The target is a helix-turn-helix domain protein, or possibly one domain of it. Its binding site spans helices and adjoining loops, where glutamates lie near arginines and lysines.

Target sequence: MPAHSPKFLFGKSIRTLREERGYSQEELAERAGLHRNYVGGIERGERNVGLENIVKLAKALSVKSRDLFESLP

The binder is an antibody Fv with a heavy chain (HC) and a light chain (LC).

Starting sequences: VH: QVQLVQSGAEVKKPGSSVKVSCKASGYTYTNLIINWVRQAPGQGLEWMGEIDLYYGNTYYNEKFKAKATITADKSTSTAYMELSSLRSEDTAVYYCARLGHGRIIAFAYWGQGTTVTVSS VL: DIQMTQSPSSLSASVGDRVTITCRASQDISKYLNWYQQKPGKAPKLLIYYADKLQSGVPSRFSGSGSGTDFTFTISSLQPEDIATYFCQQKGIFSWTFGGGTKVEIK

Folding the sequences together gives this model.
């Protein structure tokens, strides 16, 4: 099994949920009040996302914050 | 199964307001965004806006921002749309709709429509 | 916002005819284009999503194609129950836009 960082697994969850809703990275960023480049970095596993931004993403994706962690250990 | 049930038809006088409801049920999905769509008699369809039933976030078509106020009651899974300062051109059927499951980025579920008639 | 130009606005055809309806987007929308059928007094019904994917329970005589700006909806053999108005729809950023509709009648 490949060992993936928490950032990578979190980023994959964000991308999956975003794509299920038909949002571009730009639309997700706007909905979350984040910069598009930051969203792109999150999805690529390049960002260590803080708690406040995790909550913004959950609201923008219409899920509970806990749902963003389903794939994490 | 997912169902969207709307409130009944309304006949209103110009200058008054109306509040249309859309109750969602039968869902197994956490993402519950309700869209509002208008269709004037003999006309096409216009998207008016959306609301997240859980968080209450709204997004409006700019054309309708001054006319419509969209709200939700999370405890009853019901979206509302209030139309203010009614005029005869607000006569239309108003639908609620939501996306299909998975990657169906299309309105797969529709309410039955609520006819609002504004007459002097 | 993205404008959707749907043509024709109406058509008449015979049972068994091939019917073609087009939608053109004012800018590239990839394959994010849907088709709906609406019968008088009824809510619209989703037929095709993502340009060419058939919604569950929809007869196979309905199909869609296209990507980018030009999209086509086809009824391979028109049936009497296909009398309806057909609409395309696209998703933009914070918006949904419908085409003007095509009323399909039997001669």
């Amino acid at each position: 099994m490949p060992a993936h960082s928490p950032k990578f697994l979190f980023g994959k969850s964000i991308r999956t949920l975003r794509e299920e809703r038909g949002y571009s990275q730009e639309e997700l960023a706007e909905r979350a009040g984040l910069h598009r480049n930051y969203v792109g970095g999150i999805e690529r596993g390049e960002r260590n996302v803080g708690l406040e931004n995790i909550v913004k993403l959950a609201k923008a994706l219409s899920v509970k914050s806990r749902d963003l962690f389903e794939s994490l250990p | 199964q997912v169902q969207l049930v709307q409130s009944g038809a309304e006949v209103k006088k110009p200058g008054s307001s109306v509040k249309v409801s859309c109750k969602a049920s039968g869902y197994t999905y956490t993402n519950l965004i309700i869209n509002w769509v208008r269709q004037a008699p003999g006309q096409g369809l216009e998207w008016m806006g959306e609301i997240d039933l859980y968080y209450g976030n709204t997004y409006y078509n700019e054309k309708f921002k001054a006319k419509a106020t969209i709200t939700a009651d999370k405890s009853t899974s019901t979206a509302y749309m209030e139309l203010s300062s009614l005029r005869s051109e607000d006569t239309a059927v108003y639908y609620c709709a939501r996306l299909g499951h998975g990657r169906i980025i299309a309105f797969a579920y529709w309410g039955q429509g609520t006819t609002v008639t504004v007459s002097s | 916002d993205i404008q959707m130009t749907q043509s024709p606005s109406s058509l008449s055809a015979s049972v068994g005819d091939r019917v073609t309806i087009t939608c053109r987007a004012s800018q590239d929308i990839s394959k994010y284009l849907n088709w709906y059928q609406q019968k008088p007094g009824k809510a619209p019904k989703l037929l095709i999503y993502y340009a060419d994917k058939l919604q569950s329970g929809v007869p196979s005589r309905f199909s869609g194609s296209g990507s980018g700006t030009d999209f086509t909806f086809t009824i391979s053999s028109l049936q009497p129950e296909d009398i309806a108005t057909y609409f395309c729809q696209q998703k933009g950023i914070f918006s949904w836009t419908f085409g003007g509709g095509t009323k399909v009648e039997i001669k």

All structures here are computed, and each outcome reflects a prediction rather than a measured affinity. Numbering is sequential along each chain, and residues without an HC or LC label belong to the target.

In the starting model, HC Asp52, HC Tyr54 and HC Tyr55 meet the target's Ser62–Lys64 loop. Salt bridges join HC Glu50 to Arg31, HC Arg103 to Glu19 and LC Lys91 to Glu27. Each variant is compared with the parent sequence, meaning the best design so far.

## Variant 1

Does HC Thr30Ser weaken the interaction between binder and target?

Prediction: No, the interaction is essentially unaffected, and the parent sequence stays. In CDR-H1, threonine grazes Ser62, Val63 and Asp67, whereas serine hydrogen-bonds to Arg21. The exchange appears to be roughly even.

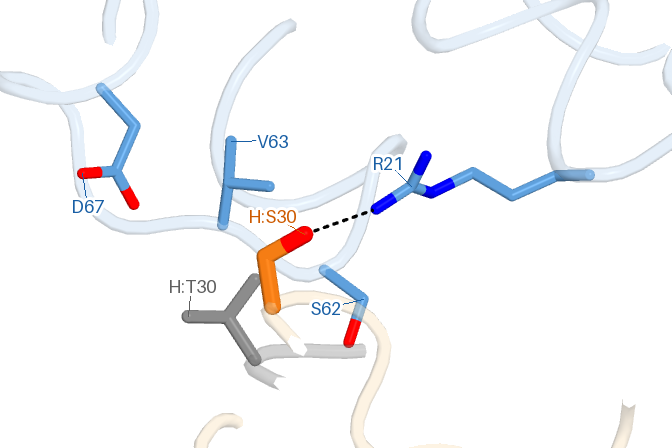
HC Thr30Ser, with the old side chain gray, the new one orange, and target Arg21, Ser62, Val63 and Asp67 blue. The close-ups each come from a single predicted structure, whose polar contacts are dashed; the text follows the consensus of the predictions, so the two can differ.

## Variant 2

Could you check whether HC Thr30Ile/HC Tyr55Glu gives the target a stronger partner than the parent sequence?

Prediction: No, a far weaker one, and both substitutions are dropped. HC Tyr55, in CDR-H2, rests against Lys59, Ser62 and Val63 and hydrogen-bonds to the Val63 backbone. The variant cannot be placed reliably, so its contacts are unknown. Losing the tyrosine plausibly costs more than losing the threonine's glancing contacts, but this pair cannot separate the two.

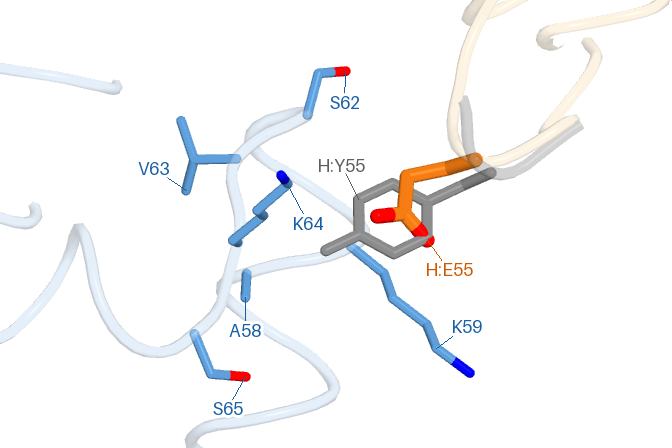
HC Tyr55Glu laid onto the parent's pose, near target Lys59, Ser62 and Val63.

## Variant 3

Does HC Tyr55Ile/LC Gly92Arg favour or disfavour binding?

Prediction: It strongly disfavours binding and is discarded. Again, the model gives no dependable pose. Isoleucine is hydrophobic but lacks tyrosine's ring and hydroxyl, while arginine adds bulk in CDR-L3 where glycine only brushes Glu27. Either substitution could be responsible.

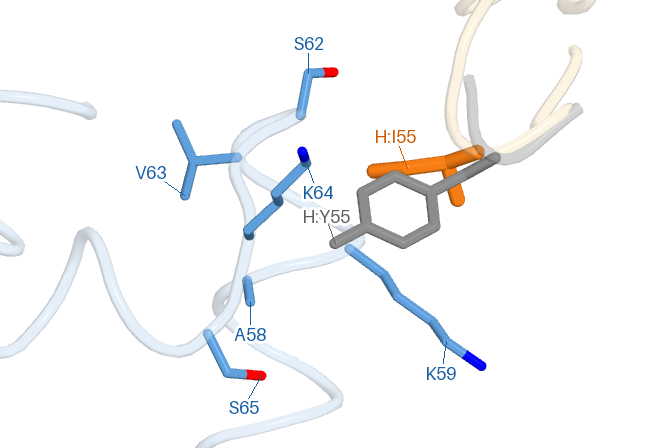
HC Tyr55Ile superimposed on the parent's pose, beside target Lys59, Ser62 and Val63.

## Variant 4

Does HC Tyr55Asp weaken the interaction?

Prediction: Yes, it weakens the interaction greatly, so tyrosine stays. The pose is uncertain, but this time the position is tested alone. A short carboxylate probably cannot replace the ring's broad packing or donate a hydrogen bond to the Val63 backbone. A need for tyrosine would also account for the previous two results.

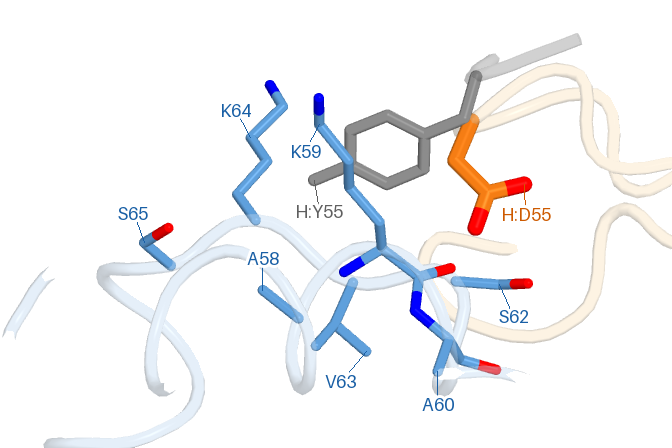
HC Tyr55Asp laid onto the parent's pose, with target Lys59, Ser62, Val63 and Lys64.

## Variant 5

Does LC Phe94Val give the target a stronger partner?

Prediction: No, an equivalent one, and phenylalanine is retained. Both CDR-L3 residues lie against Glu27, Glu30 and Arg31, and valine adds a hydrogen bond from its backbone to Glu27. Elsewhere, HC Tyr59 gains a hydrogen bond to the Arg31 backbone, while HC Asn31 loses contact with Arg21. A smaller hydrophobic side chain seems sufficient here.

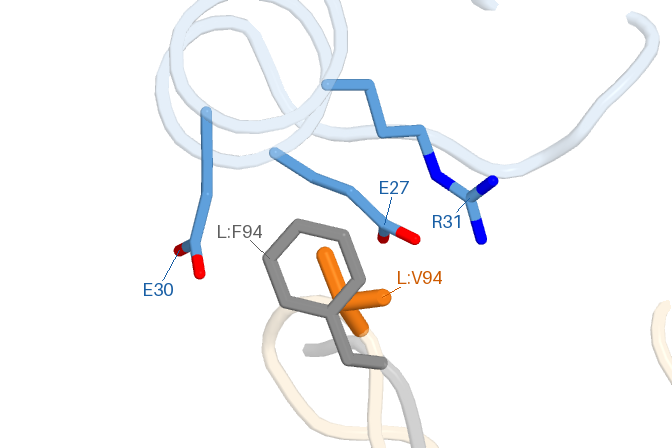
LC Phe94Val with target Glu27, Glu30 and Arg31.

## Variant 6

Is binding favoured or disfavoured by HC Leu32Tyr?

Prediction: Binding is favoured, and this variant becomes the parent sequence. Leucine at this CDR-H1 position makes no lasting target contact. Tyrosine sits against Ser62 and hydrogen-bonds to it through its own backbone, which apparently outweighs the lost contact between HC Asn31 and Arg21.

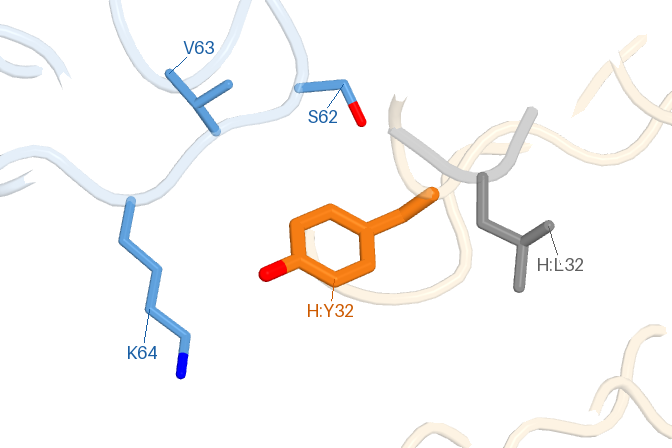
HC Leu32Tyr with target Ser62, Val63 and Lys64.

## Variant 7

Does LC Ile93Arg weaken the interaction?

Prediction: No, the interaction tightens, and the substitution is carried forward. In CDR-L3, isoleucine simply leans on Glu27. Arginine lies along both Glu26 and Glu27 and forms salt bridges with Glu26 and Glu30. Its length and positive charge likely suit this acidic helix face.

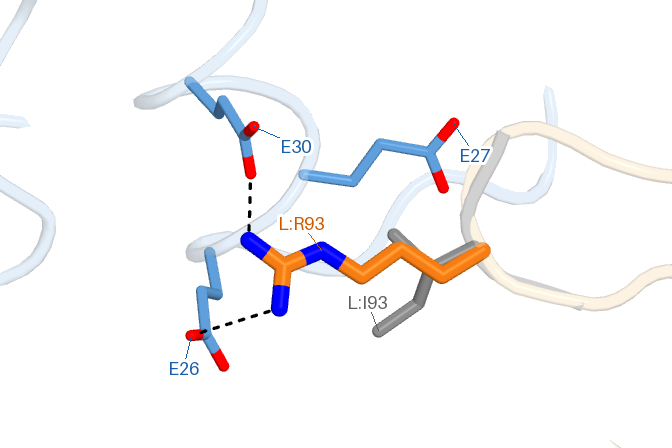
LC Ile93Arg with target Glu26, Glu27 and Glu30.

## Variant 8

Could you check whether HC Ile33Leu/HC Arg103Gly makes a stronger partner for the target?

Prediction: No, a much weaker one, so neither substitution is kept. Leucine preserves the contact that HC Ile33 makes with Ser62. In CDR-H3, glycine gives up arginine's packing and salt bridge with Glu19 and scarcely reaches Glu20. LC Lys91 also loses contact with Tyr23. Lost packing or a floppier loop may explain the drop, though neither substitution is isolated.

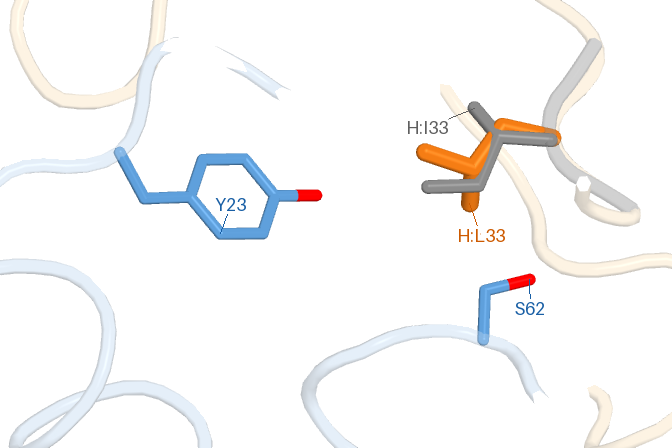
HC Ile33Leu with target Tyr23 and Ser62.

## Variant 9

Does LC Phe94Trp favour or disfavour binding?

Prediction: It disfavours binding heavily and is set aside. In the current parent, phenylalanine contacts Glu27, Glu30 and Arg31, and its backbone hydrogen-bonds to Glu27. Tryptophan keeps Glu30 and Arg31 but loses both interactions with Glu27. Since valine is tolerated, the larger ring system is probably too bulky.

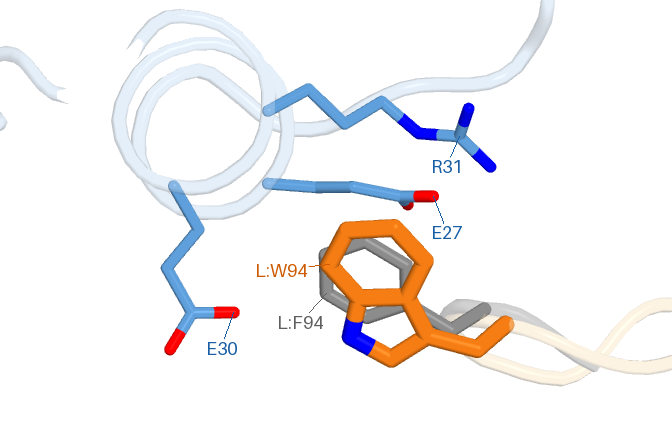
LC Phe94Trp with target Glu27, Glu30 and Arg31.

## Variant 10

Does HC Arg103Leu weaken the interaction?

Prediction: No, it is essentially unchanged, and arginine remains. Leucine loses the Glu19 salt bridge but nestles against Glu19 and Glu20. Packing can evidently stand in for charge here, so the missing salt bridge alone is unlikely to explain Variant 8.

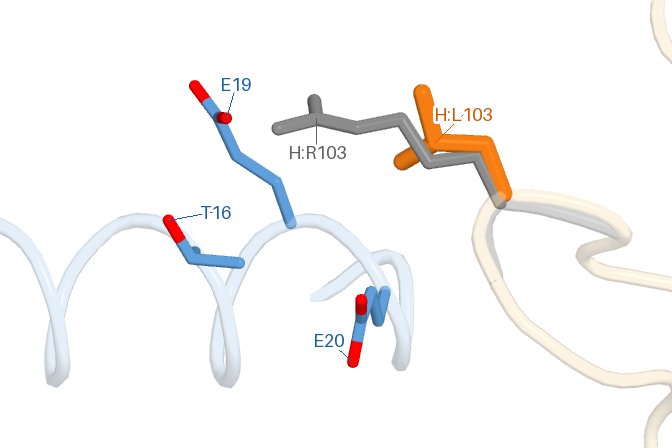
HC Arg103Leu with target Thr16, Glu19 and Glu20.

## Variant 11

Does HC Thr30Asn give the target a stronger partner than the parent sequence?

Prediction: Yes, a stronger partner, which becomes the new parent. By now the threonine's backbone hydrogen-bonds to Arg21. Asparagine keeps that bond and adds packing against Val63, perhaps because it reaches farther than threonine or serine.

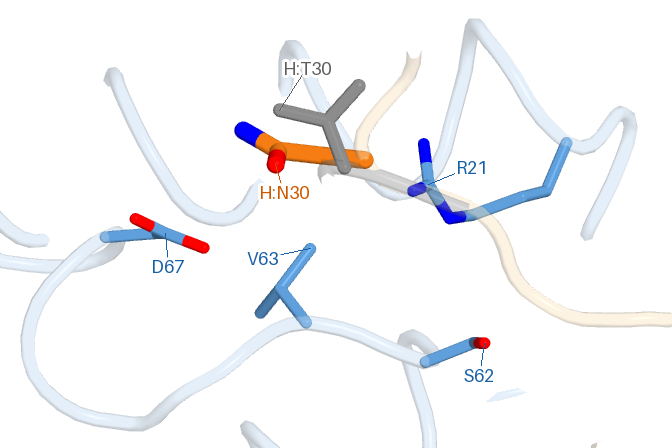
HC Thr30Asn with target Arg21, Ser62, Val63 and Asp67.

## Variant 12

Does HC Ile104Thr favour or disfavour binding?

Prediction: It does neither, and the parent sequence stands. Neither residue makes a persistent target contact from this CDR-H3 position, which probably explains why the added polarity matters little.

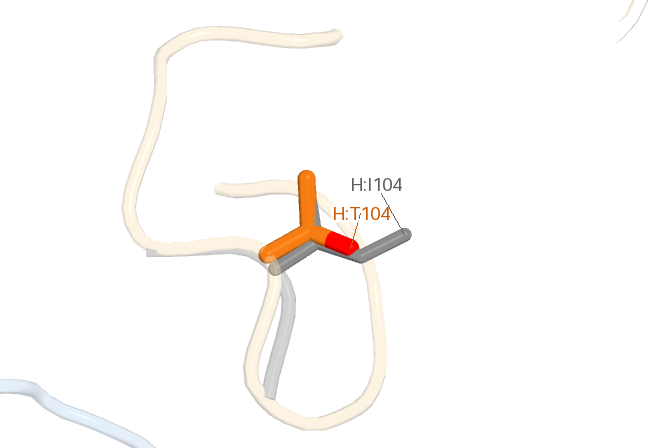
HC Ile104Thr, with no target residue close enough to be drawn.

## Variant 13

Does HC Ile105Lys/LC Phe94Tyr weaken the interaction?

Prediction: Yes, severely, and the pair is dropped. In CDR-H3, lysine touches Arg21 and Gly22 as isoleucine does, but brings a positive charge near that arginine. Tyrosine gains a hydrogen bond to Glu30 while losing the Arg31 contact and the backbone hydrogen bond to Glu27. LC Arg93 also loses its salt bridge with Glu30. Charge repulsion, competition for Glu30 or both could be at work.

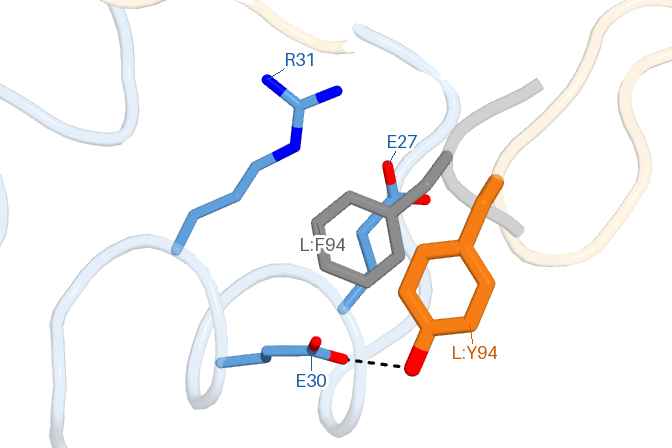
LC Phe94Tyr with target Glu27, Glu30 and Arg31.

## Variant 14

Could you check whether HC Asn30Arg/HC Asp52Ser gives the target a stronger partner?

Prediction: Yes, a stronger one, and both substitutions are carried forward. Arginine keeps the backbone hydrogen bond to Arg21 and trades the Val63 contact for packing against Asp67 and a salt bridge with Glu70. In CDR-H2, serine hydrogen-bonds to Ser62, as aspartate does.

HC Tyr32 also gains a backbone-to-backbone hydrogen bond with Ser62 and contact with Lys64, although LC Lys91 now approaches the like-charged Arg31. The new salt bridge and closer loop pairing may both help, but neither substitution can be credited alone.

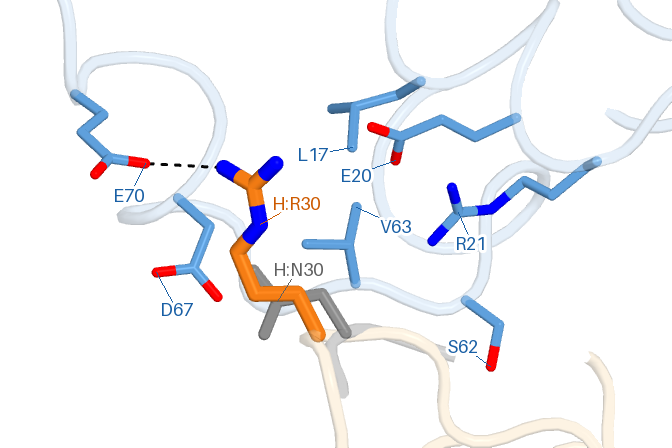
HC Asn30Arg with target Arg21, Val63, Asp67 and Glu70.

## Variant 15

Is binding favoured or disfavoured by HC Tyr54Ile?

Prediction: Neither, so tyrosine is retained. In CDR-H2, tyrosine lies against Lys64, while isoleucine contacts both Val63 and Lys64. This position seems to need packing surface without requiring an aromatic ring.

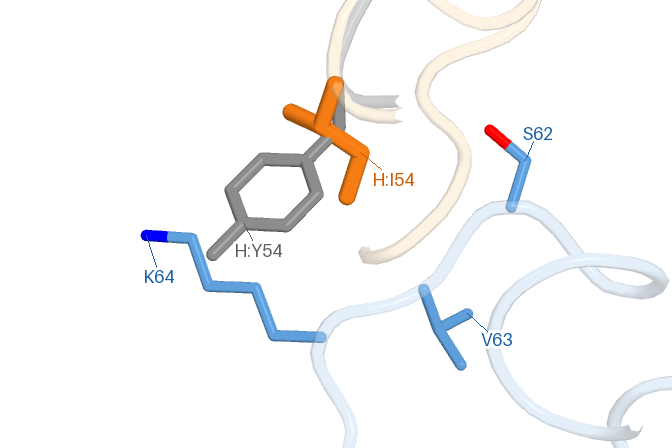
HC Tyr54Ile with target Ser62, Val63 and Lys64.

## What this target wants

The best design is Variant 14, which is predicted to bind far better than the start and has a confidently modelled interface. It carries HC Thr30Arg/HC Leu32Tyr/HC Asp52Ser/LC Ile93Arg.

Final sequences: VH: QVQLVQSGAEVKKPGSSVKVSCKASGYTYRNYIINWVRQAPGQGLEWMGEISLYYGNTYYNEKFKAKATITADKSTSTAYMELSSLRSEDTAVYYCARLGHGRIIAFAYWGQGTTVTVSS VL: DIQMTQSPSSLSASVGDRVTITCRASQDISKYLNWYQQKPGKAPKLLIYYADKLQSGVPSRFSGSGSGTDFTFTISSLQPEDIATYFCQQKGRFSWTFGGGTKVEIK

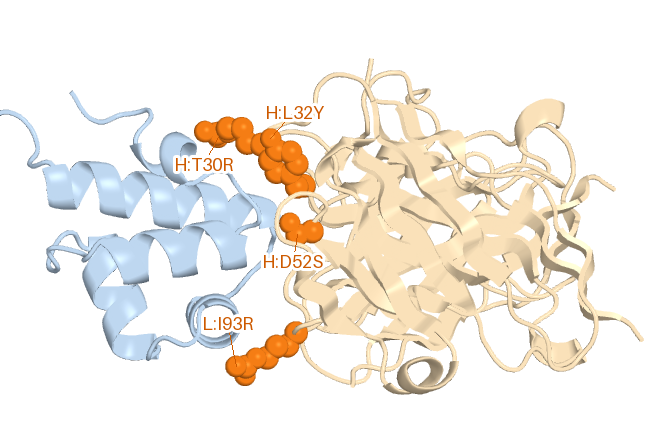
The final complex, with the target pale blue, the binder pale orange and side chains that differ from the start as orange spheres.

At the target's Ser62–Lys64 loop, the predictions favour tyrosines at HC 32 and HC 55, supported by a small hydrogen-bonding residue at HC 52 and either tyrosine or isoleucine at HC 54. They favour arginine where it reaches acidic residues: at LC 93, facing Glu26, Glu27 and Glu30, and at HC 30, facing Asp67 and Glu70, though the latter is tested only alongside HC Ser52. LC 94 suits a hydrophobic residue no larger than phenylalanine, and HC 103 accepts arginine or leucine against Glu19.

The predictions argue against replacing HC Tyr55 or enlarging LC Phe94. Glycine at HC 103 and lysine at HC 105 are also suspect, although that evidence comes only from paired substitutions.